# A minibinder interface on a Hymenobacter DUF4440 protein

A methionine in a loop offered a flexible, nonpolar side chain among the strands and helices of the binding site. It belonged to the target, a DUF4440 domain-containing protein from Hymenobacter, here paired with a 68-residue minibinder. All structures were modeled, and every outcome was a prediction from an interface score, not a measurement.

Target sequence: MKSVASSPTPSAPAAAVLASIEQLETRLRLAQLAADVPALAELLADDLLFADMQGRLVGKAEDLEAHRSGLLRITAARPLQQLVRVLNETTAVASVLADMEGTAAGQPFHQQVRYLRVWARQAGHWRMVAGHVTTVVVPEG

Starting binder: MIFIPKVKNEEELESVVKYLFKAYRKFKKEMIKENGNSKYTQAPINQAIFYIAYVILKLKKQLKKKKQ

Predicted structure:
Amino acid sequence: MKSVASSPTPSAPAAAVLASIEQLETRLRLAQLAADVPALAELLADDLLFADMQGRLVGKAEDLEAHRSGLLRITAARPLQQLVRVLNETTAVASVLADMEGTAAGQPFHQQVRYLRVWARQAGHWRMVAGHVTTVVVPEG
Amino acid sequence: MIFIPKVKNEEELESVVKYLFKAYRKFKKEMIKENGNSKYTQAPINQAIFYIAYVILKLKKQLKKKKQ
Repeated sequence: MKSVASSPTPSAPAAAVLASIEQLETRLRLAQLAADVPALAELLADDLLFADMQGRLVGKAEDLEAHRSGLLRITAARPLQQLVRVLNETTAVASVLADMEGTAAGQPFHQQVRYLRVWARQAGHWRMVAGHVTTVVVPEG
Repeated sequence: MIFIPKVKNEEELESVVKYLFKAYRKFKKEMIKENGNSKYTQAPINQAIFYIAYVILKLKKQLKKKKQ
């Protein structure tokens, strides 16, 4: 029997959490693109702490209403970088640099942003419990 | 602290929104005229429209409470 000696390998629990978070980030992105309010409601914690680009707290109900009403419509969401740090079997942090397009209040936008999201598993269900989004402007050249 | 004006009815909400979009269009035009149309110019323009969307969401919530 051969062994893979001296190669660092993440623990099996950490690898499983990492895979789960990667799936959750994909599910969240797809739900945003589809304005899928039921899916978003399953992914967001009821007591979500989300800070927008101006530092204002936006709760779950307000986020869902923005999608449901069409006040925010995301038409493209292209992840450019995704980093996941597994803290334990029930908690992870994701940093996602994304190129976003859509409309807000009927006006088109195209903006790079960075999300920082905290995912926690509570009673067997992973939910986003906290997050922040900020504008990213990369110097040209 | 974010200041959201109080509105008594849909007519007042529409008036506030109309004012905000008028200011937004002027701001966008001046930003592009002064700085060109690049991602550095687009970022503050996008921030302005996201703020307007946020205000609309809050104002509609005010009117929902009054109907209950």

The binder's second helix supplied most contacts, running from target Glu140, past Met53 and Phe109, to Leu71, Glu62 and Glu65. Each trial made substitutions in the running best binder and was compared with it.

## The flanks of the contact helix

Trial 1 made Lys60→Arg, late in the second helix, where lysine had no steady target contact. The variant scored above the starting design and became the running best. Arginine only grazed target Ser69 and Leu71, so the contacts did little to explain the gain.

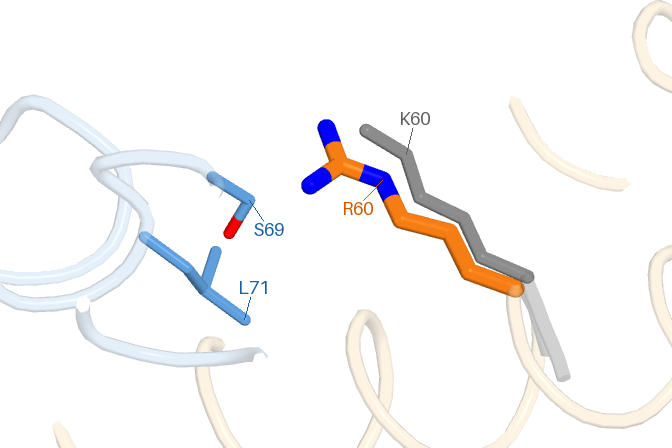
Lys60→Arg near target Ser69 and Leu71, with the old side chain gray, the new one orange and target residues blue. In every panel, a dashed line is a polar contact in that particular model; only those that persist from model to model count as bonds in the text.

Trial 2 combined Phe21→Leu and Ala43→Ser. Phe21, in the first helix, had rested against target Ala105 and Gln107, while Ala43 had brushed target Gln111, Thr135 and Val137. The pair ranked higher and was kept. Leucine retained only faint contacts, but serine hydrogen-bonded to Gln111. That hydroxyl may have helped, though neither substitution was tested alone.

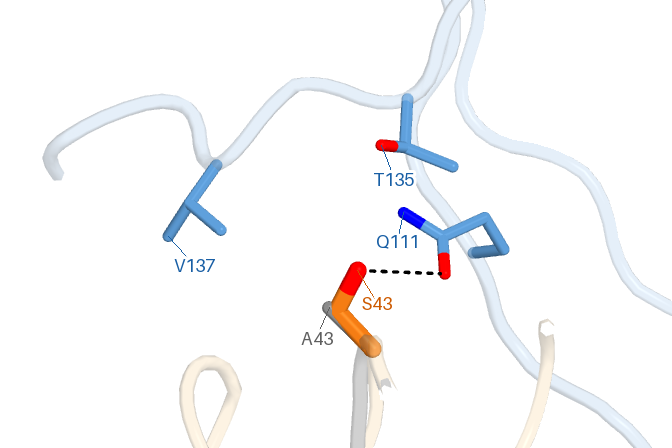
Ala43→Ser with target Gln111, Thr135 and Val137.

## The nonpolar face

In trial 3, Ile49→Gln replaced a side chain lying against target Ala104 and Gln107, and Lys64→Asn replaced one salt-bridged to target Glu65. The result was far inferior by the score and was dropped. No reliable bound arrangement emerged. Losing nonpolar surface, a charge pair, or both could have been responsible.

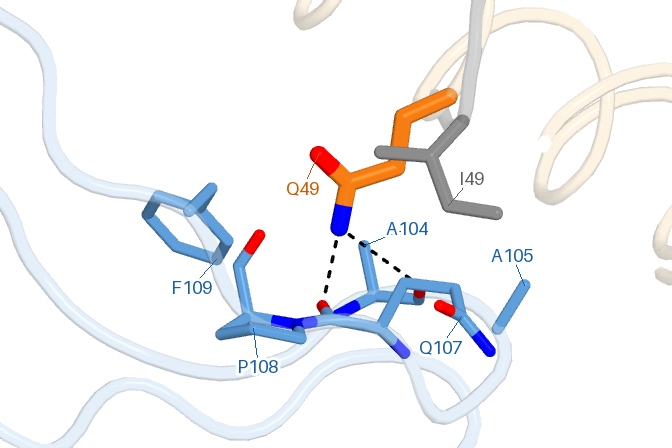
Ile49→Gln with target Ala104, Gln107 and Phe109.

Trial 4 introduced Ile56→Val and Leu57→Phe. Both original residues touched target Leu71, and binder Leu57 also met target Glu62 and Glu65. This design scored far below the running best. The new side chains kept the same partners, but binder Ser43 and Gln47 lost their hydrogen bonds to target Gln111 and Thr135. Altered bulk at one end may have shifted the helix at the other.

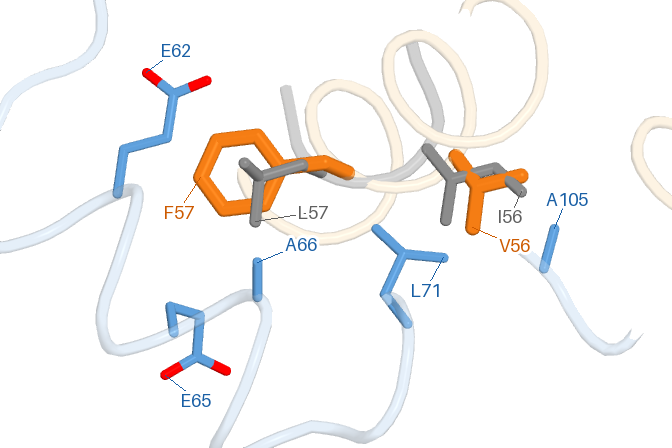
Ile56→Val and Leu57→Phe with target Glu62, Glu65 and Leu71.

Phe50→Val and Tyr54→Leu made up trial 5. The phenylalanine had sat against target Met53, Ala104 and Phe109, and the tyrosine against target Arg56. Together they were expected to hurt. Valine scarcely reached Met53 and Ala104, and leucine only skimmed target Asp52. The smaller side chains probably could not cover the surface the rings had, despite new contacts elsewhere.

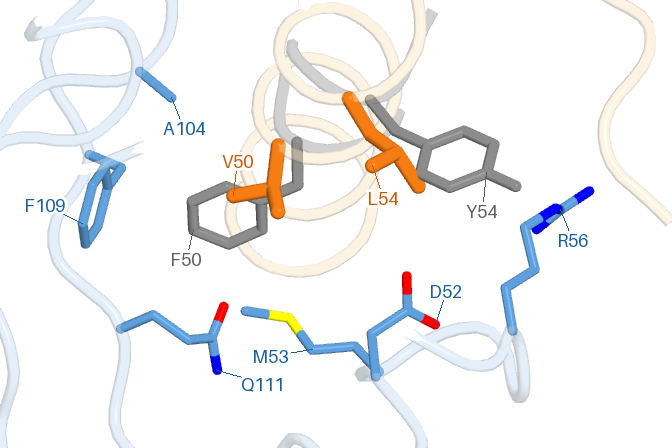
Phe50→Val and Tyr54→Leu with target Asp52, Met53, Arg56, Ala104 and Phe109.

## Around target Thr135 and the following loop

Trial 6 paired Tyr40→Ile with Gln47→Lys. Tyr40 had leaned on target Val137, and Gln47 had hydrogen-bonded to target Thr135. The variant ranked far lower and could not be placed on the target with confidence. Lysine cannot accept a hydrogen bond as glutamine can, which may have mattered, as may the lost ring.

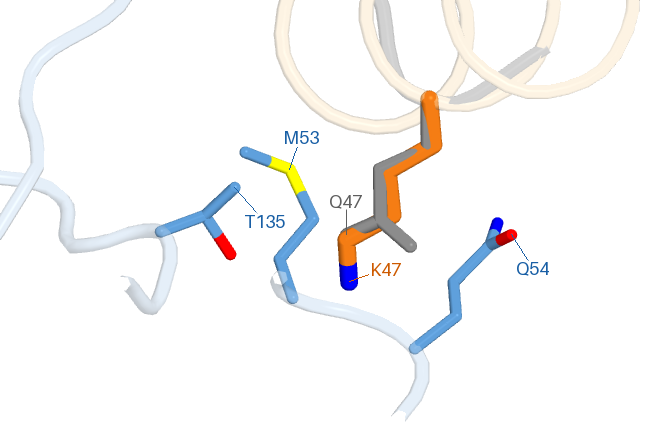
Gln47→Lys, with the variant laid onto the earlier pose beside target Met53, Gln54 and Thr135.

Trial 7 made Gln47→Glu, at the hydrogen bond to target Thr135, and Ile49→Leu, at the contact with target Ala104 and Gln107. Superior by the score, it became the running best. Glutamate kept the bond and also met target Met53, while leucine kept both of isoleucine's partners. Binder Asn46 gained packing against target Gln111, although binder Lys39 let go of target Val137 and Val138. These similarly sized replacements may have refined the fit, but their shares could not be separated.

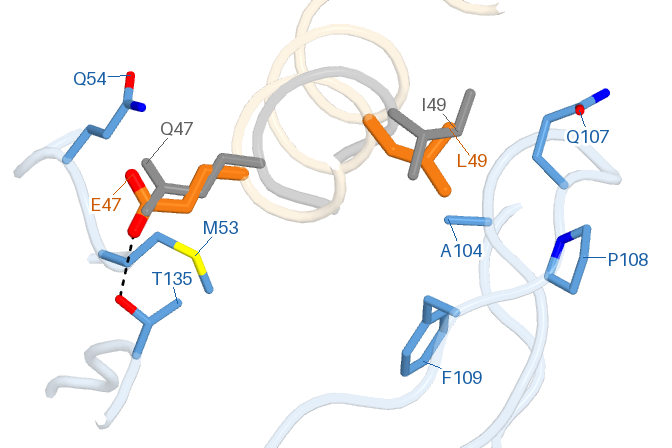
Gln47→Glu and Ile49→Leu with target Met53, Ala104, Gln107 and Thr135.

In trial 8, Lys39→Leu altered a residue lying against target Glu140, and Arg60→Lys one that grazed target Ser69 and Leu71. The design scored far below the running best. Leucine found no lasting partner, and lysine brushed only Ser69. Removing a positive charge beside Glu140 plausibly cost something, as did undoing the substitution from trial 1.

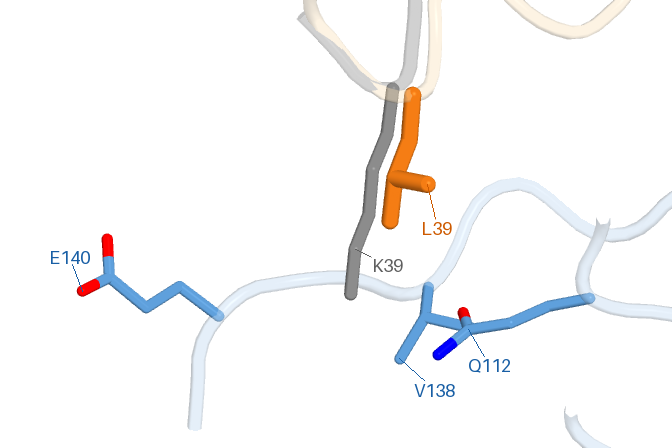
Lys39→Leu with target Gln112, Val138 and Glu140.

Trial 9 tried Ser43→Tyr and Tyr54→Thr. By then Ser43 touched target Gln111, Thr135 and Val137 only lightly, while Tyr54 covered target Arg56 and Val58. The combination ranked lower. The new tyrosine hydrogen-bonded to Thr135 and pressed against Val137, but threonine kept only Arg56, and the binder lost contacts from Glu47 to target Met53 and from Ala53 to target Leu71. As in trial 5, removing the ring at position 54 was a possible cause.

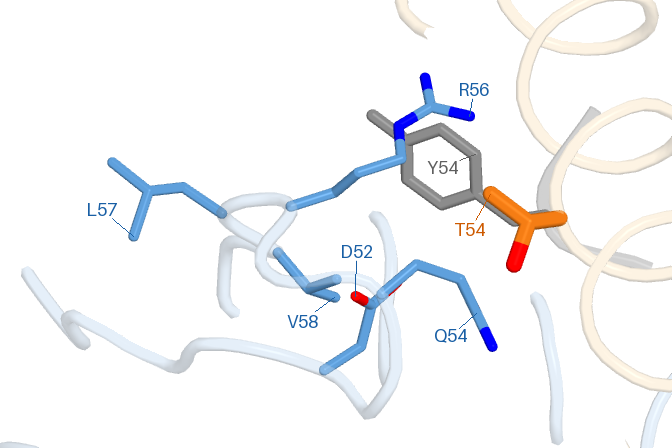
Tyr54→Thr with target Asp52, Arg56 and Val58.

## The target strand from Gln107 to Gln111

Trial 10 joined Ser38→His, at a loop position without a steady partner, to Leu49→His, at the contact with target Ala104 and Gln107. It proved far inferior by the score. The model gave no dependable pose. Suspicion fell on the polar ring at position 49, echoing trial 3, though the loop substitution could not be excluded.

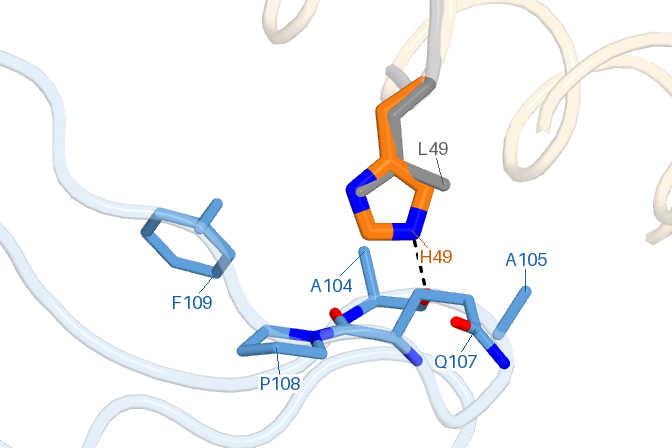
Leu49→His with target Ala104, Gln107 and Phe109.

Asn46→Gln stood alone in trial 11. The asparagine had hydrogen-bonded to target Gln111 and to the backbone of target His110. The substitution was expected to hurt greatly. Glutamine lay against target Phe109 and Gln111 but made neither bond. One extra methylene probably carried the same amide out of position, since hydrogen bonds depend closely on distance and angle.

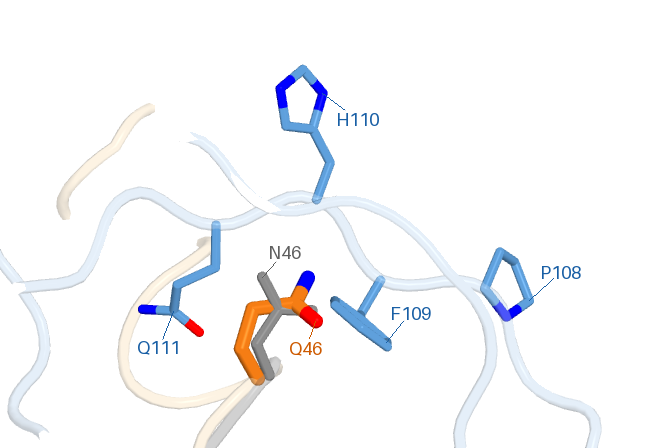
Asn46→Gln with target Phe109, His110 and Gln111.

Trial 12 replaced that hydrogen-bonding residue with Asn46→Leu and added Leu57→Ile, where leucine had touched target Glu62, Glu65, Ala66 and Leu71. The variant ranked far lower. Leu46 met target Met53, Phe109, Gln111 and Thr135 but lacked asparagine's bonds. Isoleucine kept only Glu62 and Leu71, and binder Glu47 lost Thr135. Wider nonpolar contact at position 46 apparently could not offset these losses.

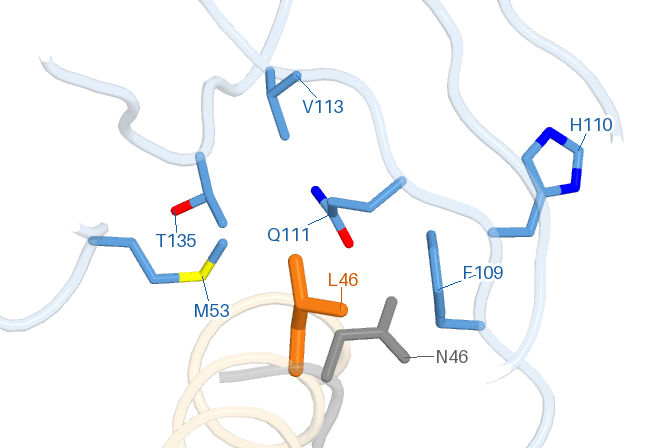
Asn46→Leu with target Met53, Phe109, His110, Gln111 and Thr135.

## The edge at target Arg56 and Glu62

Trial 13 made Ile2→Gln, in a binder loop, and Tyr54→Trp. Both old residues had touched target Arg56, and the tyrosine also target Val58. The design scored about level with the running best and was not adopted. Glutamine made no steady contact, while tryptophan stayed on Arg56, suggesting that another aromatic ring could serve against arginine's flat charged group.

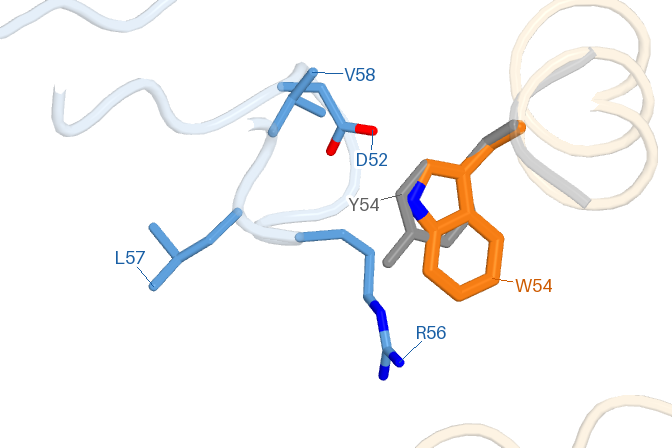
Tyr54→Trp with target Asp52, Arg56 and Val58.

In trial 14, Asn37→Asp changed a loop residue with no regular partner, and Lys58→Leu changed one salt-bridged to target Glu62. The ranking was essentially unchanged, and neither was kept. Neither new side chain engaged the target steadily. The bridge may have been dispensable because binder Lys61 also paired with Glu62.

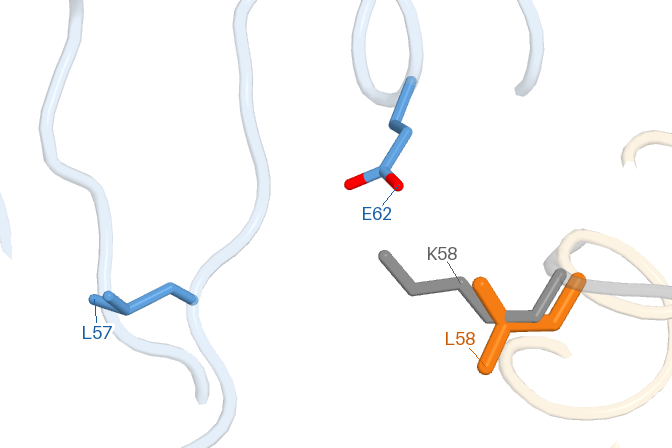
Lys58→Leu with target Leu57 and Glu62.

Trial 15 tested Ile2→Val alone, at the loop contact with target Arg56. It was expected neither to help nor to hurt, and isoleucine stayed. The shorter valine lost the contact, which therefore seemed to contribute little.

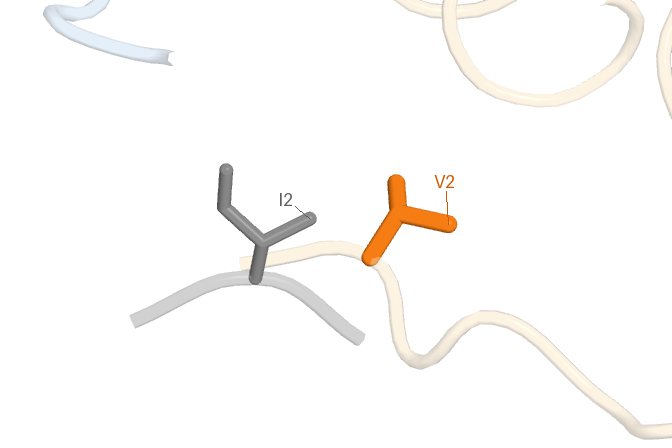
Ile2→Val, with the old binder laid onto the new pose and no target residue close enough to draw.

## The patch at target Ala104 and Leu71

Trial 16 combined Glu47→Gln and Leu49→Asn. Glutamate had engaged target Met53 and Thr135, and leucine target Ala104 and Gln107. The pair scored far below the running best. Yet glutamine kept the Thr135 bond and added a backbone hydrogen bond with target Gln54, while asparagine bonded to the backbones of Ala104 and Gln107. Polar groups must shed water to make such bonds, so these may not have repaid the loss of leucine's nonpolar surface. The reversal at position 47 could also have contributed.

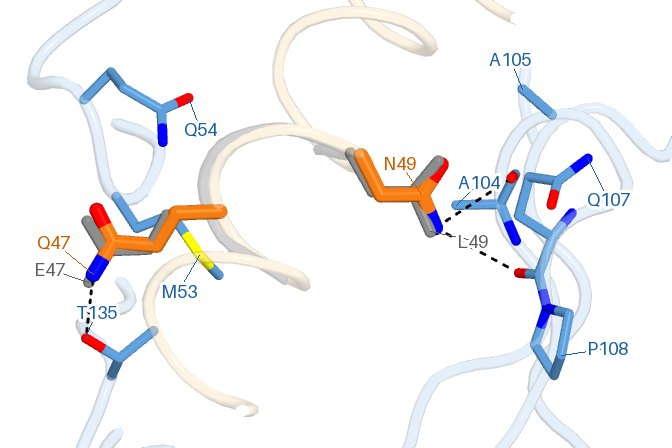
Leu49→Asn and Glu47→Gln with target Gln54, Ala104, Gln107 and Thr135.

Trial 17 brought Arg25→Tyr, where the first helix brushed target Gln107, and Ala53→Gly, where a methyl group rested on target Leu71. By the score it was far inferior. Tyrosine lay against Gln107 and hydrogen-bonded to it, but glycine hardly reached Leu71. Glycine also tends to destabilize helices, making it the likelier cause, although it was not tested separately.

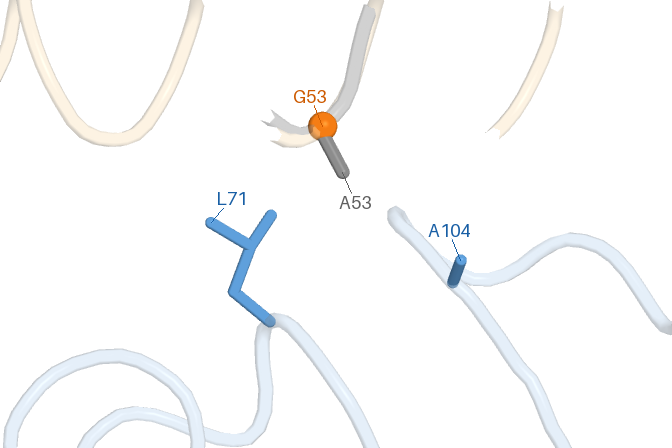
Ala53→Gly with target Leu71 and Ala104.

## The whole interface

The best design overall came from trial 7 and carried Phe21→Leu, Ala43→Ser, Gln47→Glu, Ile49→Leu and Lys60→Arg. It ranked far higher than the start, and its interface was predicted with confidence.

Final binder: MIFIPKVKNEEELESVVKYLLKAYRKFKKEMIKENGNSKYTQSPINEALFYIAYVILKLRKQLKKKKQ

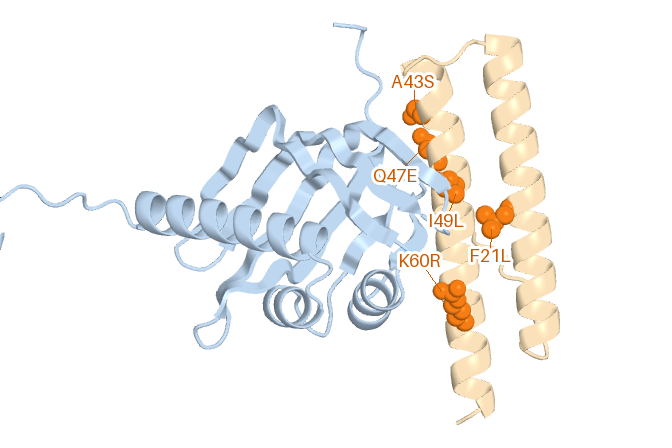
The final complex, with the target pale blue, the binder pale orange and side chains that differ from the start as orange spheres.

The predictions favored a second helix with precisely placed polar groups followed by a nonpolar face. The clearest preference was for binder Asn46, bonded to target Gln111 and the His110 backbone. Beside it, position 47 suited glutamate or glutamine facing target Thr135. The nonpolar face scored best with leucine or isoleucine at 49, aromatic rings at 50 and 54 against target Met53 and Arg56 respectively, and binder Ala53, Ile56 and Leu57 around target Leu71. On the binder's flanks, arginine was preferred to lysine at 60 and Lys39 seemed worth keeping, whereas positions 2, 37 and 58 tolerated the changes tried.

The predictions argued against lengthening Asn46. Less certainly, because those substitutions came in pairs, they also disfavored leucine at 46, lysine at 47, polar residues at 49, smaller side chains at 50 and 54, glycine at 53 and reshaping of the binder's Leu57. Added contacts alone were no assurance of better predicted binding.